The target is a plasmid stabilisation system protein from Burkholderiales: MLRVTWADKALHDLQRLYLFQSVHNGAAAAENVAAGLLDFIEHLPTNPRVWRQLKQFHGEIRRGLWSRYEIRYEIDDMAGEIRVIRLFEQRENRQFL

The starting design is a 91-residue minibinder: MSEEEREEKEIQEMFARMFELADQIQNTKDPKEKRKLILQFVKEVFKIKKLLKKGKGKPTKEVRRLRKIKRFANVFVRSNPDVRKIYKKLQ

Co-folded model of the target and the binder:
Amino acid sequence: MLRVTWADKALHDLQRLYLFQSVHNGAAAAENVAAGLLDFIEHLPTNPRVWRQLKQFHGEIRRGLWSRYEIRYEIDDMAGEIRVIRLFEQRENRQFL
Amino acid sequence: MSEEEREEKEIQEMFARMFELADQIQNTKDPKEKRKLILQFVKEVFKIKKLLKKGKGKPTKEVRRLRKIKRFANVFVRSNPDVRKIYKKLQ
């Protein structure tokens, strides 16, 4: 199975999404969001190509959906990796990587 | 304050502290300050592992929450070579 790695920006995204939930919906909601995203991403290698590809970007970048969140990740078979690129809440501006 | 309320608050603070330390490590450029933050982060990871060891075989809400914190910690360690190096050295 491909190993999961995280870009620095994806780690910052996770922290931002955690903080937003903590401030607006309390600690339990923030913990559930962080745990849910981590669980979803941990399971990406099981069926990594079930999610739709975003063909406007270079490489094999796919759009996973969990709850109100979009997970952008790259499959790199040569490196043996699934590289998590970005995490968004679905109402955010998602123009760029 | 009930025992359950105290434990819930303590785990909540550990969760927030882990995210705070991770953010500080990523935003700190001075090598000496970064190393200090990494040491704090790694010490917190070992504290979580010790608490999980004590709760082994007890499917409590506290154990489940501690496992969630550890999952984040594992991701952060794996994703940051400087953190991973110190973590392995102190293990």

The site is mostly helical. On the target, Leu11, Leu14, Tyr18, Ala27, Ala34, Ala35 and Leu38 offer nonpolar surface, with polar Asp8, His12, Gln15 and Asn32 and the acidic group of Glu31, Asp39 and Glu42 among them. A strand carrying Val4, Thr5 and Trp6 lies alongside. The binder meets this surface with its first and third helices. All structures and binding outcomes here are computed predictions, not laboratory measurements.

## Design 1: Ile69Val

Q: Binder Ile69, in the third helix, has no lasting contact with the target. What does shortening it with Ile69Val do?

A: The swap is predicted to be harmless, with no clear gain, and the starting design stays. Val69 is also clear of the target, which probably explains the indifference. Elsewhere, binder Phe15 loses touch with target Ala34.

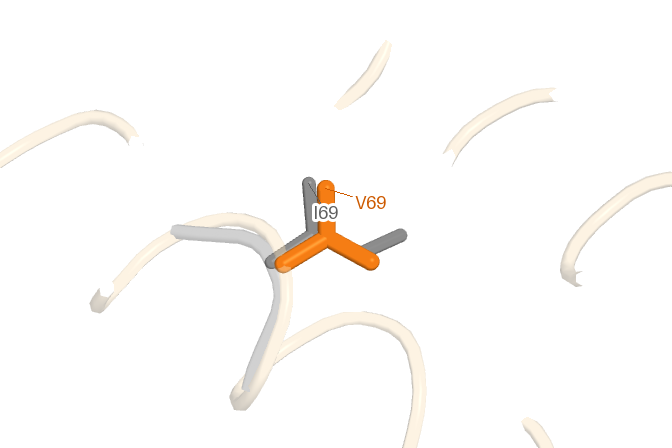
Ile69Val, with no target residue near enough to draw; close-ups show the old side chain in gray, the new in orange and target residues in blue. Each close-up shows one of several predicted models, with close polar atoms joined by dashes; the text follows the consensus of the predictions, so the two can differ.

## Design 2: Ser79Glu

Q: Binder Ser79, in the third helix, only grazes target Trp6 and Leu11. How does Ser79Glu compare?

A: It is expected to be a stronger binder and becomes the best design so far. Glu79 lies against target Thr5 and Trp6 and hydrogen-bonds to the Trp6 backbone, although binder Phe15 loses contact with target Ala34. The longer side chain apparently reaches a strand that serine hardly meets, where a backbone amide can partner its carboxylate.

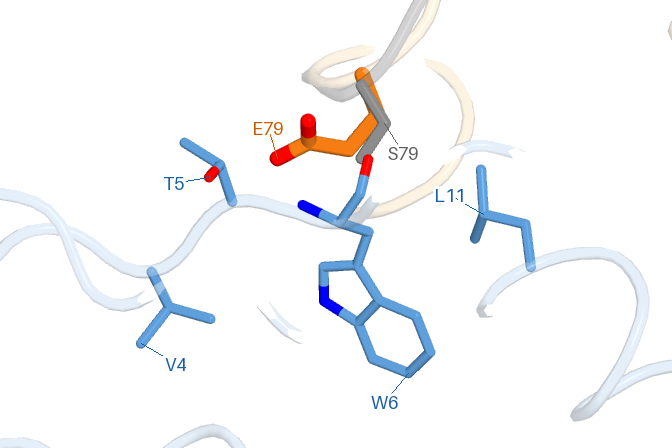
Ser79Glu beside target Val4, Thr5, Trp6 and Leu11.

## Design 3: Asp23Ser

Q: In the first helix, binder Asp23 brushes target His12 and Gln15. What follows from Asp23Ser?

A: The calculation favors it, so Ser23 is carried forward with Glu79. Serine makes only slight contact with target Gln15, but binder Asn27 gains a hydrogen bond to target His12. A smaller, uncharged residue may let the neighboring polar groups settle together.

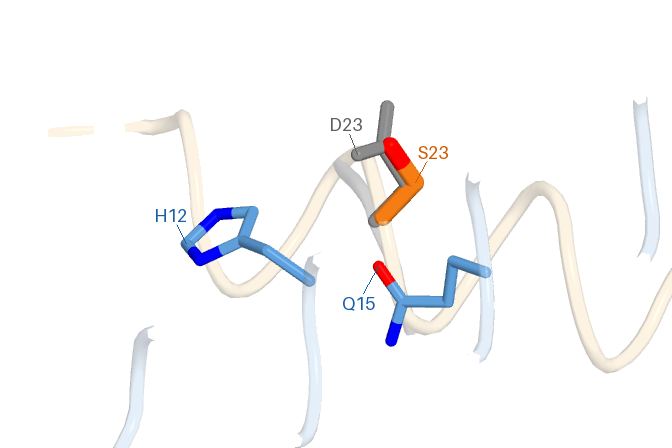
Asp23Ser with target His12 and Gln15.

## Design 4: Phe76Leu

Q: Binder Phe76, in the third helix, makes only glancing contact with target Gln15. What is the effect of Phe76Leu?

A: This design scores far below the best design so far. Leu76 has no consistent contact with the target, but losing so slight a touch hardly explains the drop. The ring may support the binder's own fold or its interface neighbors.

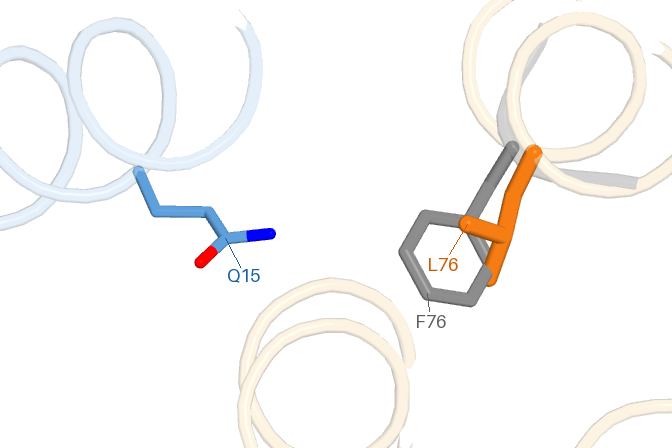
Phe76Leu near target Gln15.

## Design 5: Val75Ile

Q: Binder Val75, in the third helix, rests against target Trp6 and Leu38. What happens when Val75Ile adds a carbon?

A: The design is predicted to bind more weakly, and valine stays. Ile75 keeps target Trp6 but loses Leu38, suggesting that the larger side chain fits this space less well. A new hydrogen bond from the binder's Ser23 backbone to target Gln15 and a salt bridge from binder Lys68 to target Asp39 do not make up the difference.

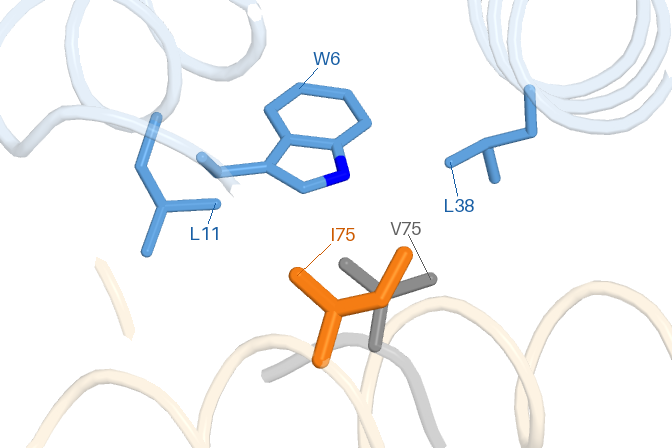
Val75Ile among target Trp6, Leu11 and Leu38.

## Design 6: Gln12Ile

Q: Binder Gln12, in the first helix, sits against target Ala27. How does the nonpolar swap Gln12Ile fare?

A: It is strongly disfavored by the calculation. Ile12 still meets target Ala27, so the contacts leave the result unexplained. A branched, hydrophobic side chain may be a poor neighbor for the charge of target Glu31.

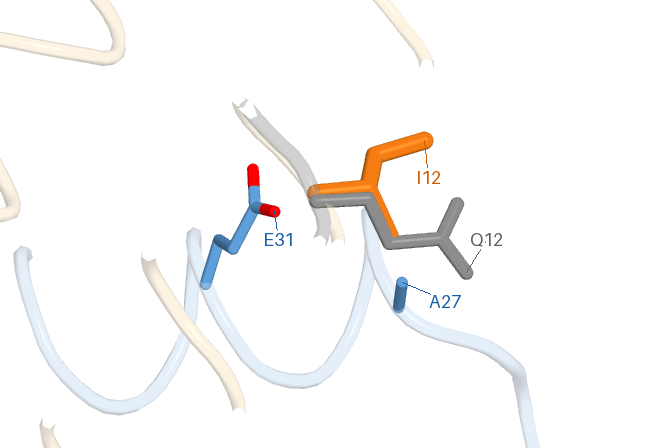
Gln12Ile with target Ala27 and Glu31.

## Design 7: Phe72Thr

Q: The ring of binder Phe72, in the third helix, leans on target Leu14. What does Phe72Thr bring?

A: A much weaker binder is expected. Thr72 touches target Leu38 instead of Leu14, and binder Asn27 loses its hydrogen bond to target His12. Threonine is probably too small to cover this hydrophobic patch as an aromatic ring does.

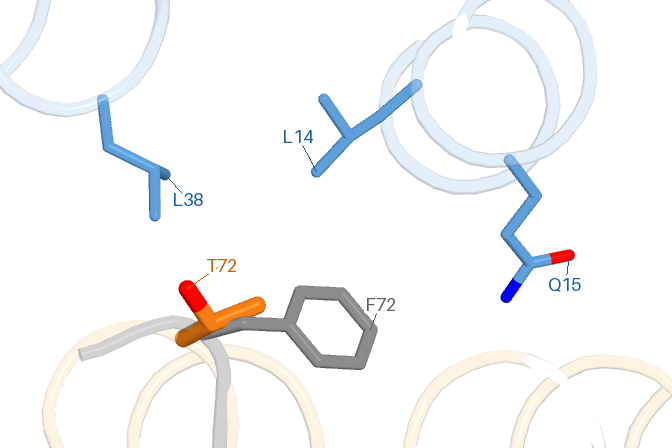
Phe72Thr with target Leu14, Gln15 and Leu38.

## Design 8: Phe15Leu

Q: Binder Phe15, in the first helix, lies against target Tyr18 and Glu31. What comes of Phe15Leu?

A: The swap is predicted to be very harmful. The variant cannot be placed reliably on the target, so its contacts are unknown. Leucine is still hydrophobic, which suggests that the size and flat face of the ring matter beside target Tyr18.

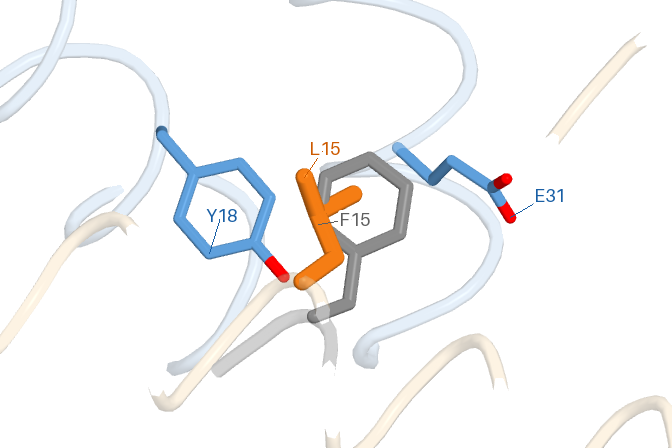
Phe15Leu next to target Tyr18 and Glu31.

## Design 9: Arg71Phe

Q: In the best design so far, binder Arg71 forms a salt bridge from the third helix to target Asp39. Where does Arg71Phe lead?

A: The design scores below that one, and arginine stays. Phe71 lies against target Leu38 and Glu42 but cannot pair with an acid. Binder Lys68 picks up target Asp39 and Leu38, and the binder's Ser23 backbone bonds to target Gln15, while binder Asn27 lets go of target His12. This acidic stretch seems to prefer a positive charge at position 71 to extra nonpolar surface.

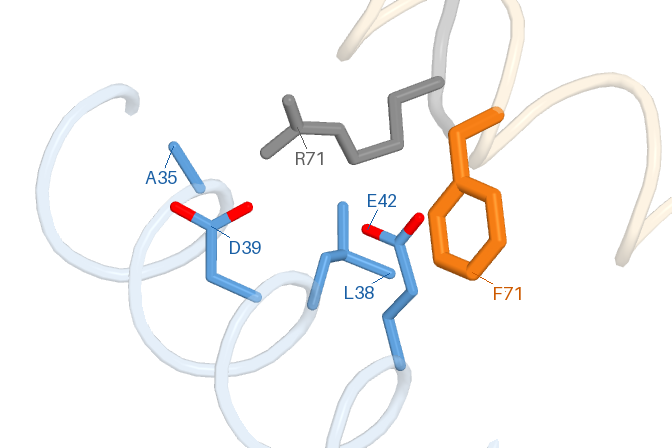
Arg71Phe with target Ala35, Leu38, Asp39 and Glu42.

## Design 10: Arg65Lys

Q: Binder Arg65, in the third helix, makes a salt bridge with target Glu31. How does Arg65Lys, which keeps the charge, compare?

A: It is predicted to bind far more weakly. Lys65 still pairs with target Glu31, though binder Asn27 loses its bond to target His12. The contacts do not fully account for so large a loss. Arginine's longer reach and broad guanidinium group may hold the carboxylate in a way lysine cannot.

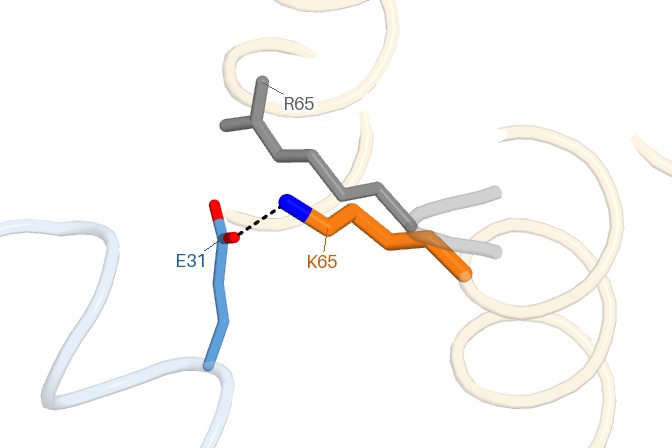
Arg65Lys facing target Glu31.

## Design 11: Lys68Gln

Q: Binder Lys68, in the third helix, hydrogen-bonds to target Asn32 and lies across Ala35. What does Lys68Gln do?

A: The calculation disfavors it heavily, and no dependable bound arrangement emerges. Glutamine can form hydrogen bonds but is shorter and neutral, so lysine's reach, or its charge near the target's acidic residues, may be what counts.

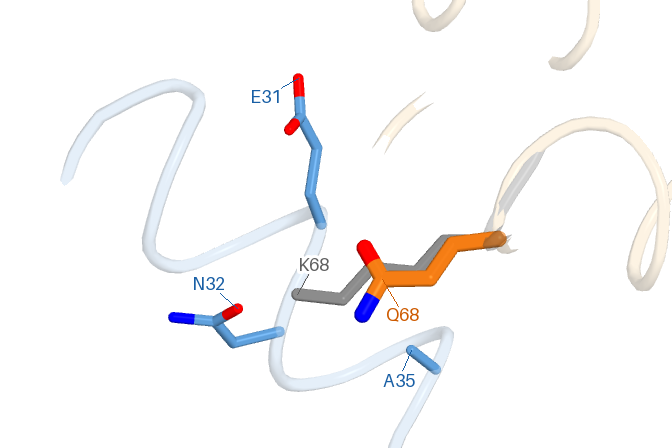
Lys68Gln, laid onto the earlier design's pose, with target Glu31, Asn32 and Ala35.

## Design 12: Phe19Arg

Q: Binder Phe19, in the first helix, nestles among target Leu14, Gln15, Tyr18 and Ala34. What is the result of Phe19Arg?

A: This is expected to be a far weaker binder, and its position on the target is uncertain. The swap would trade a ring for a charge in a largely nonpolar hollow, where giving up water is likely to be costly.

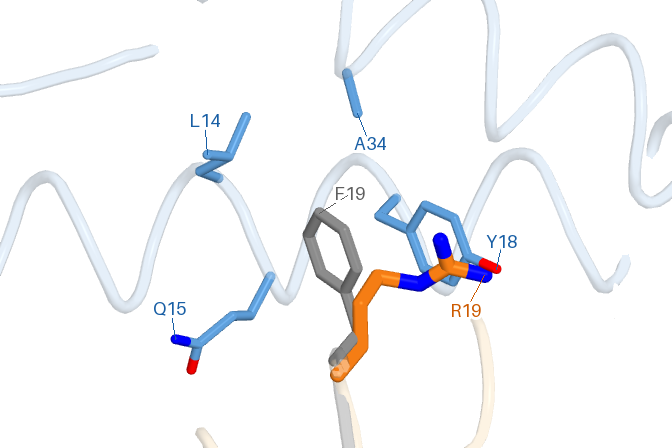
Phe19Arg, laid onto the earlier design's pose, among target Leu14, Gln15, Tyr18 and Ala34.

## Design 13: Arg65Leu

Q: Binder Arg65 pairs with target Glu31. What happens with the nonpolar swap Arg65Leu?

A: It scores far below the best design so far, with no trustworthy placement on the target. Leucine cannot form the salt bridge. Taken with the lysine result, this suggests that the position needs arginine's shape as well as its charge.

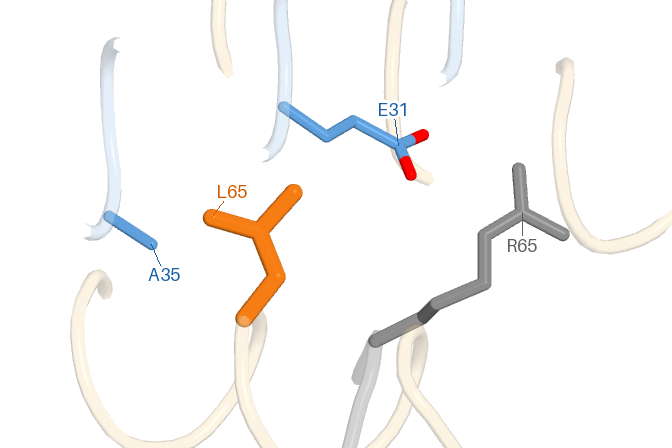
Arg65Leu near target Glu31 and Ala35.

## Design 14: Phe15Asn

Q: Binder Phe15 contacts target Tyr18 and Glu31. How does a small polar residue do there, in Phe15Asn?

A: Predicted binding is much weaker. Asn15 still touches target Tyr18 but no longer reaches Glu31. Since both a polar and a nonpolar replacement lose heavily, the missing aromatic ring is the likeliest shared cause.

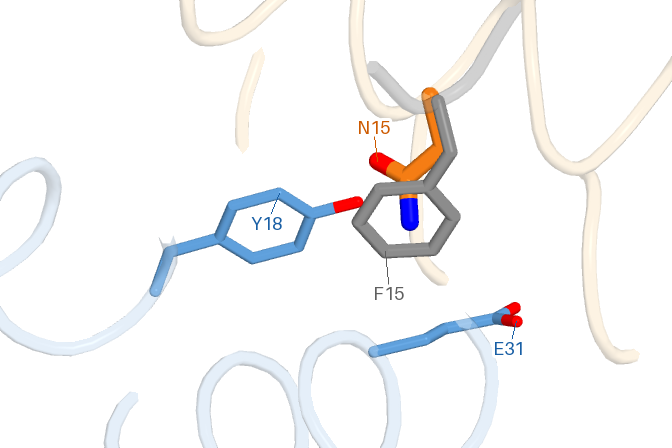
Phe15Asn with target Tyr18 and Glu31.

## Design 15: Gln26Asn

Q: Binder Gln26, in the first helix, rests on target His12 and hydrogen-bonds to Gln15. What does Gln26Asn change?

A: The swap is predicted to be severely harmful. Asn26 only skims those target residues, its hydrogen bond is gone, and binder Asn27 also loses its bond to target His12. The same amide on a chain one carbon shorter apparently falls short of its partner.

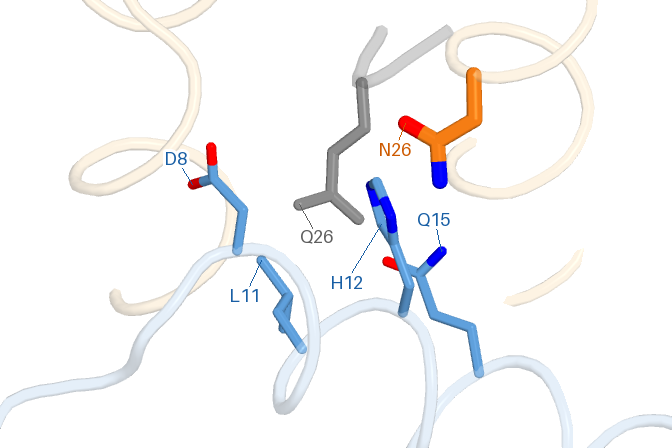
Gln26Asn with target Asp8, Leu11, His12 and Gln15.

## Design 16: Arg78Ala

Q: From the third helix, binder Arg78 hydrogen-bonds to the backbone of target Val4. What follows from Arg78Ala?

A: The design is expected to be a weaker binder, so arginine stays. Ala78 makes no sustained contact with the target, and a new touch between binder Glu79 and target Leu11 does not compensate. Arginine probably helps fasten this part of the helix to the target's strand.

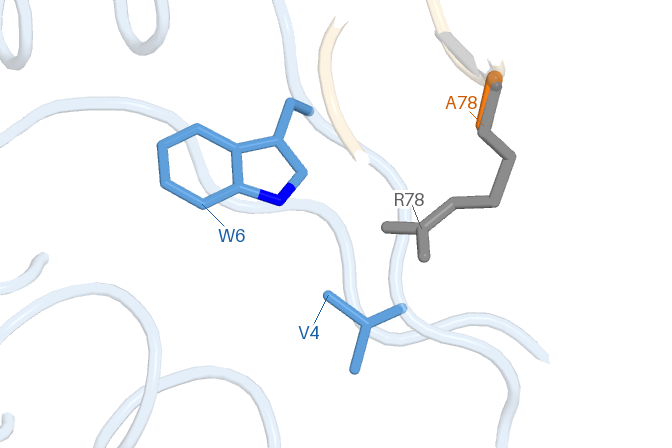
Arg78Ala beside target Val4 and Trp6.

## Design 17: Arg71Lys and Phe72Tyr

Q: Binder Arg71 pairs with target Asp39, and its neighbor Phe72 leans on target Leu14. What do Arg71Lys and Phe72Tyr do together?

A: The pair is predicted to bind more tightly, and this becomes the best design so far. Lys71 lies along target Leu38 and forms salt bridges with Asp39 and Glu42. Tyr72 keeps target Leu14, adds Leu38 and hydrogen-bonds to Gln15. The swaps preserve the charge and the ring that earlier replacements removed, and each plausibly extends the fit. Neither is tested alone, so the credit cannot be divided.

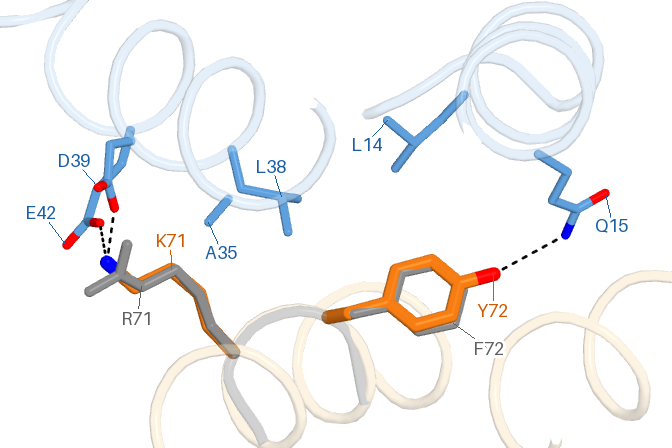
Arg71Lys and Phe72Tyr with target Leu14, Gln15, Ala35, Leu38, Asp39 and Glu42.

## Design 18: Met14Leu

Q: Binder Met14, in the first helix, does not consistently touch the target. How does Met14Leu fare?

A: It scores about level with the best design so far, and methionine stays. Binder Leu14 is likewise away from the target, so exchanging similar nonpolar residues here probably leaves the interface alone.

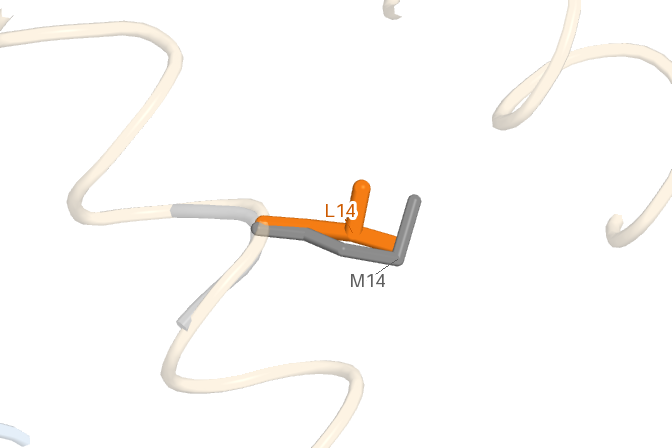
Met14Leu, with no target residue near enough to draw.

## Design 19: Gln12Ser and Ala22Gly

Q: In the first helix, binder Gln12 sits against target Ala27 and binder Ala22 grazes target Gln15. What comes of combining Gln12Ser and Ala22Gly?

A: The calculation has no clear preference, and neither swap is kept. Ser12 trades the Ala27 contact for a hydrogen bond to target Glu31, while Gly22 still grazes target Gln15. The binder's Ala16 backbone gains a hydrogen bond to target Tyr18, but binder Tyr72 loses target Leu38. Gains and losses may cancel. Position 12 seems to accept a polar residue more readily than isoleucine, although the serine's effect is not isolated.

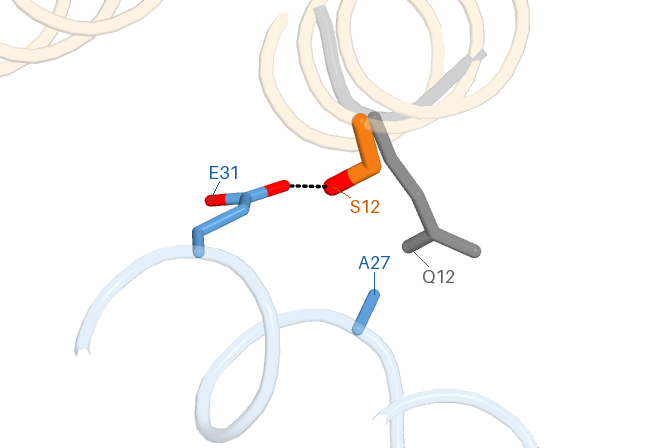
Gln12Ser with target Ala27 and Glu31.

## The overall best design

Design 17 is the overall best, carrying Asp23Ser, Arg71Lys, Phe72Tyr and Ser79Glu. It scores far above the starting design, and its interface is predicted with confidence.

Its sequence is: MSEEEREEKEIQEMFARMFELASQIQNTKDPKEKRKLILQFVKEVFKIKKLLKKGKGKPTKEVRRLRKIKKYANVFVRENPDVRKIYKKLQ

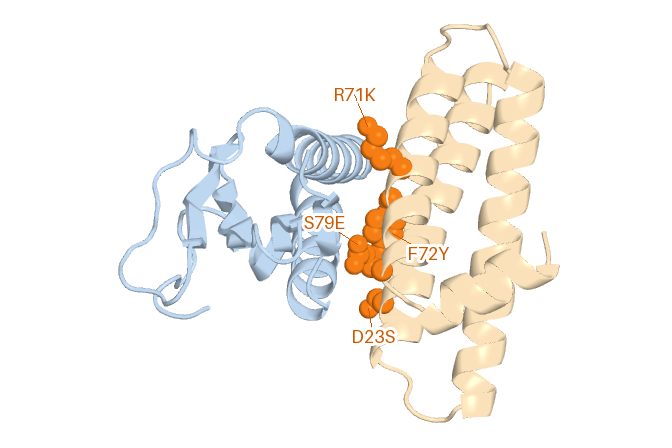
The whole final complex, with the target in pale blue, the binder in pale orange and the side chains that differ from the start as orange spheres.

## What this target wants from a binder

The predictions favor aromatic rings over the target's nonpolar center: binder Phe15 against target Tyr18, binder Phe19 among target Leu14, Tyr18 and Ala34, and a ring at binder position 72 over target Leu14. Tyrosine there, tested together with Lys71, also reaches target Gln15. Binder Val75 suits target Trp6 better than isoleucine does, and binder Phe76 is worth keeping despite its slight contact.

Along the target's acidic stretch, the calculation favors long, positive binder side chains: Arg65 for Glu31, Lys68 by Asn32 and Ala35, and a basic residue at 71 for Asp39 and Glu42. At the target's strand, it favors binder Arg78 and Glu79, which reach the backbone of Val4 and Trp6. Near target His12 and Gln15, it prefers the full length of binder Gln26 and a small, neutral Ser23.

The changes it disfavors are shrinking the rings, putting a charge at binder position 19 or isoleucine at 12, removing the positive charges, and shortening side chains that reach a polar partner. Even conservative swaps such as Arg65Lys and Gln26Asn carry large predicted costs, whereas those at binder positions 14 and 69, away from the target, make little difference.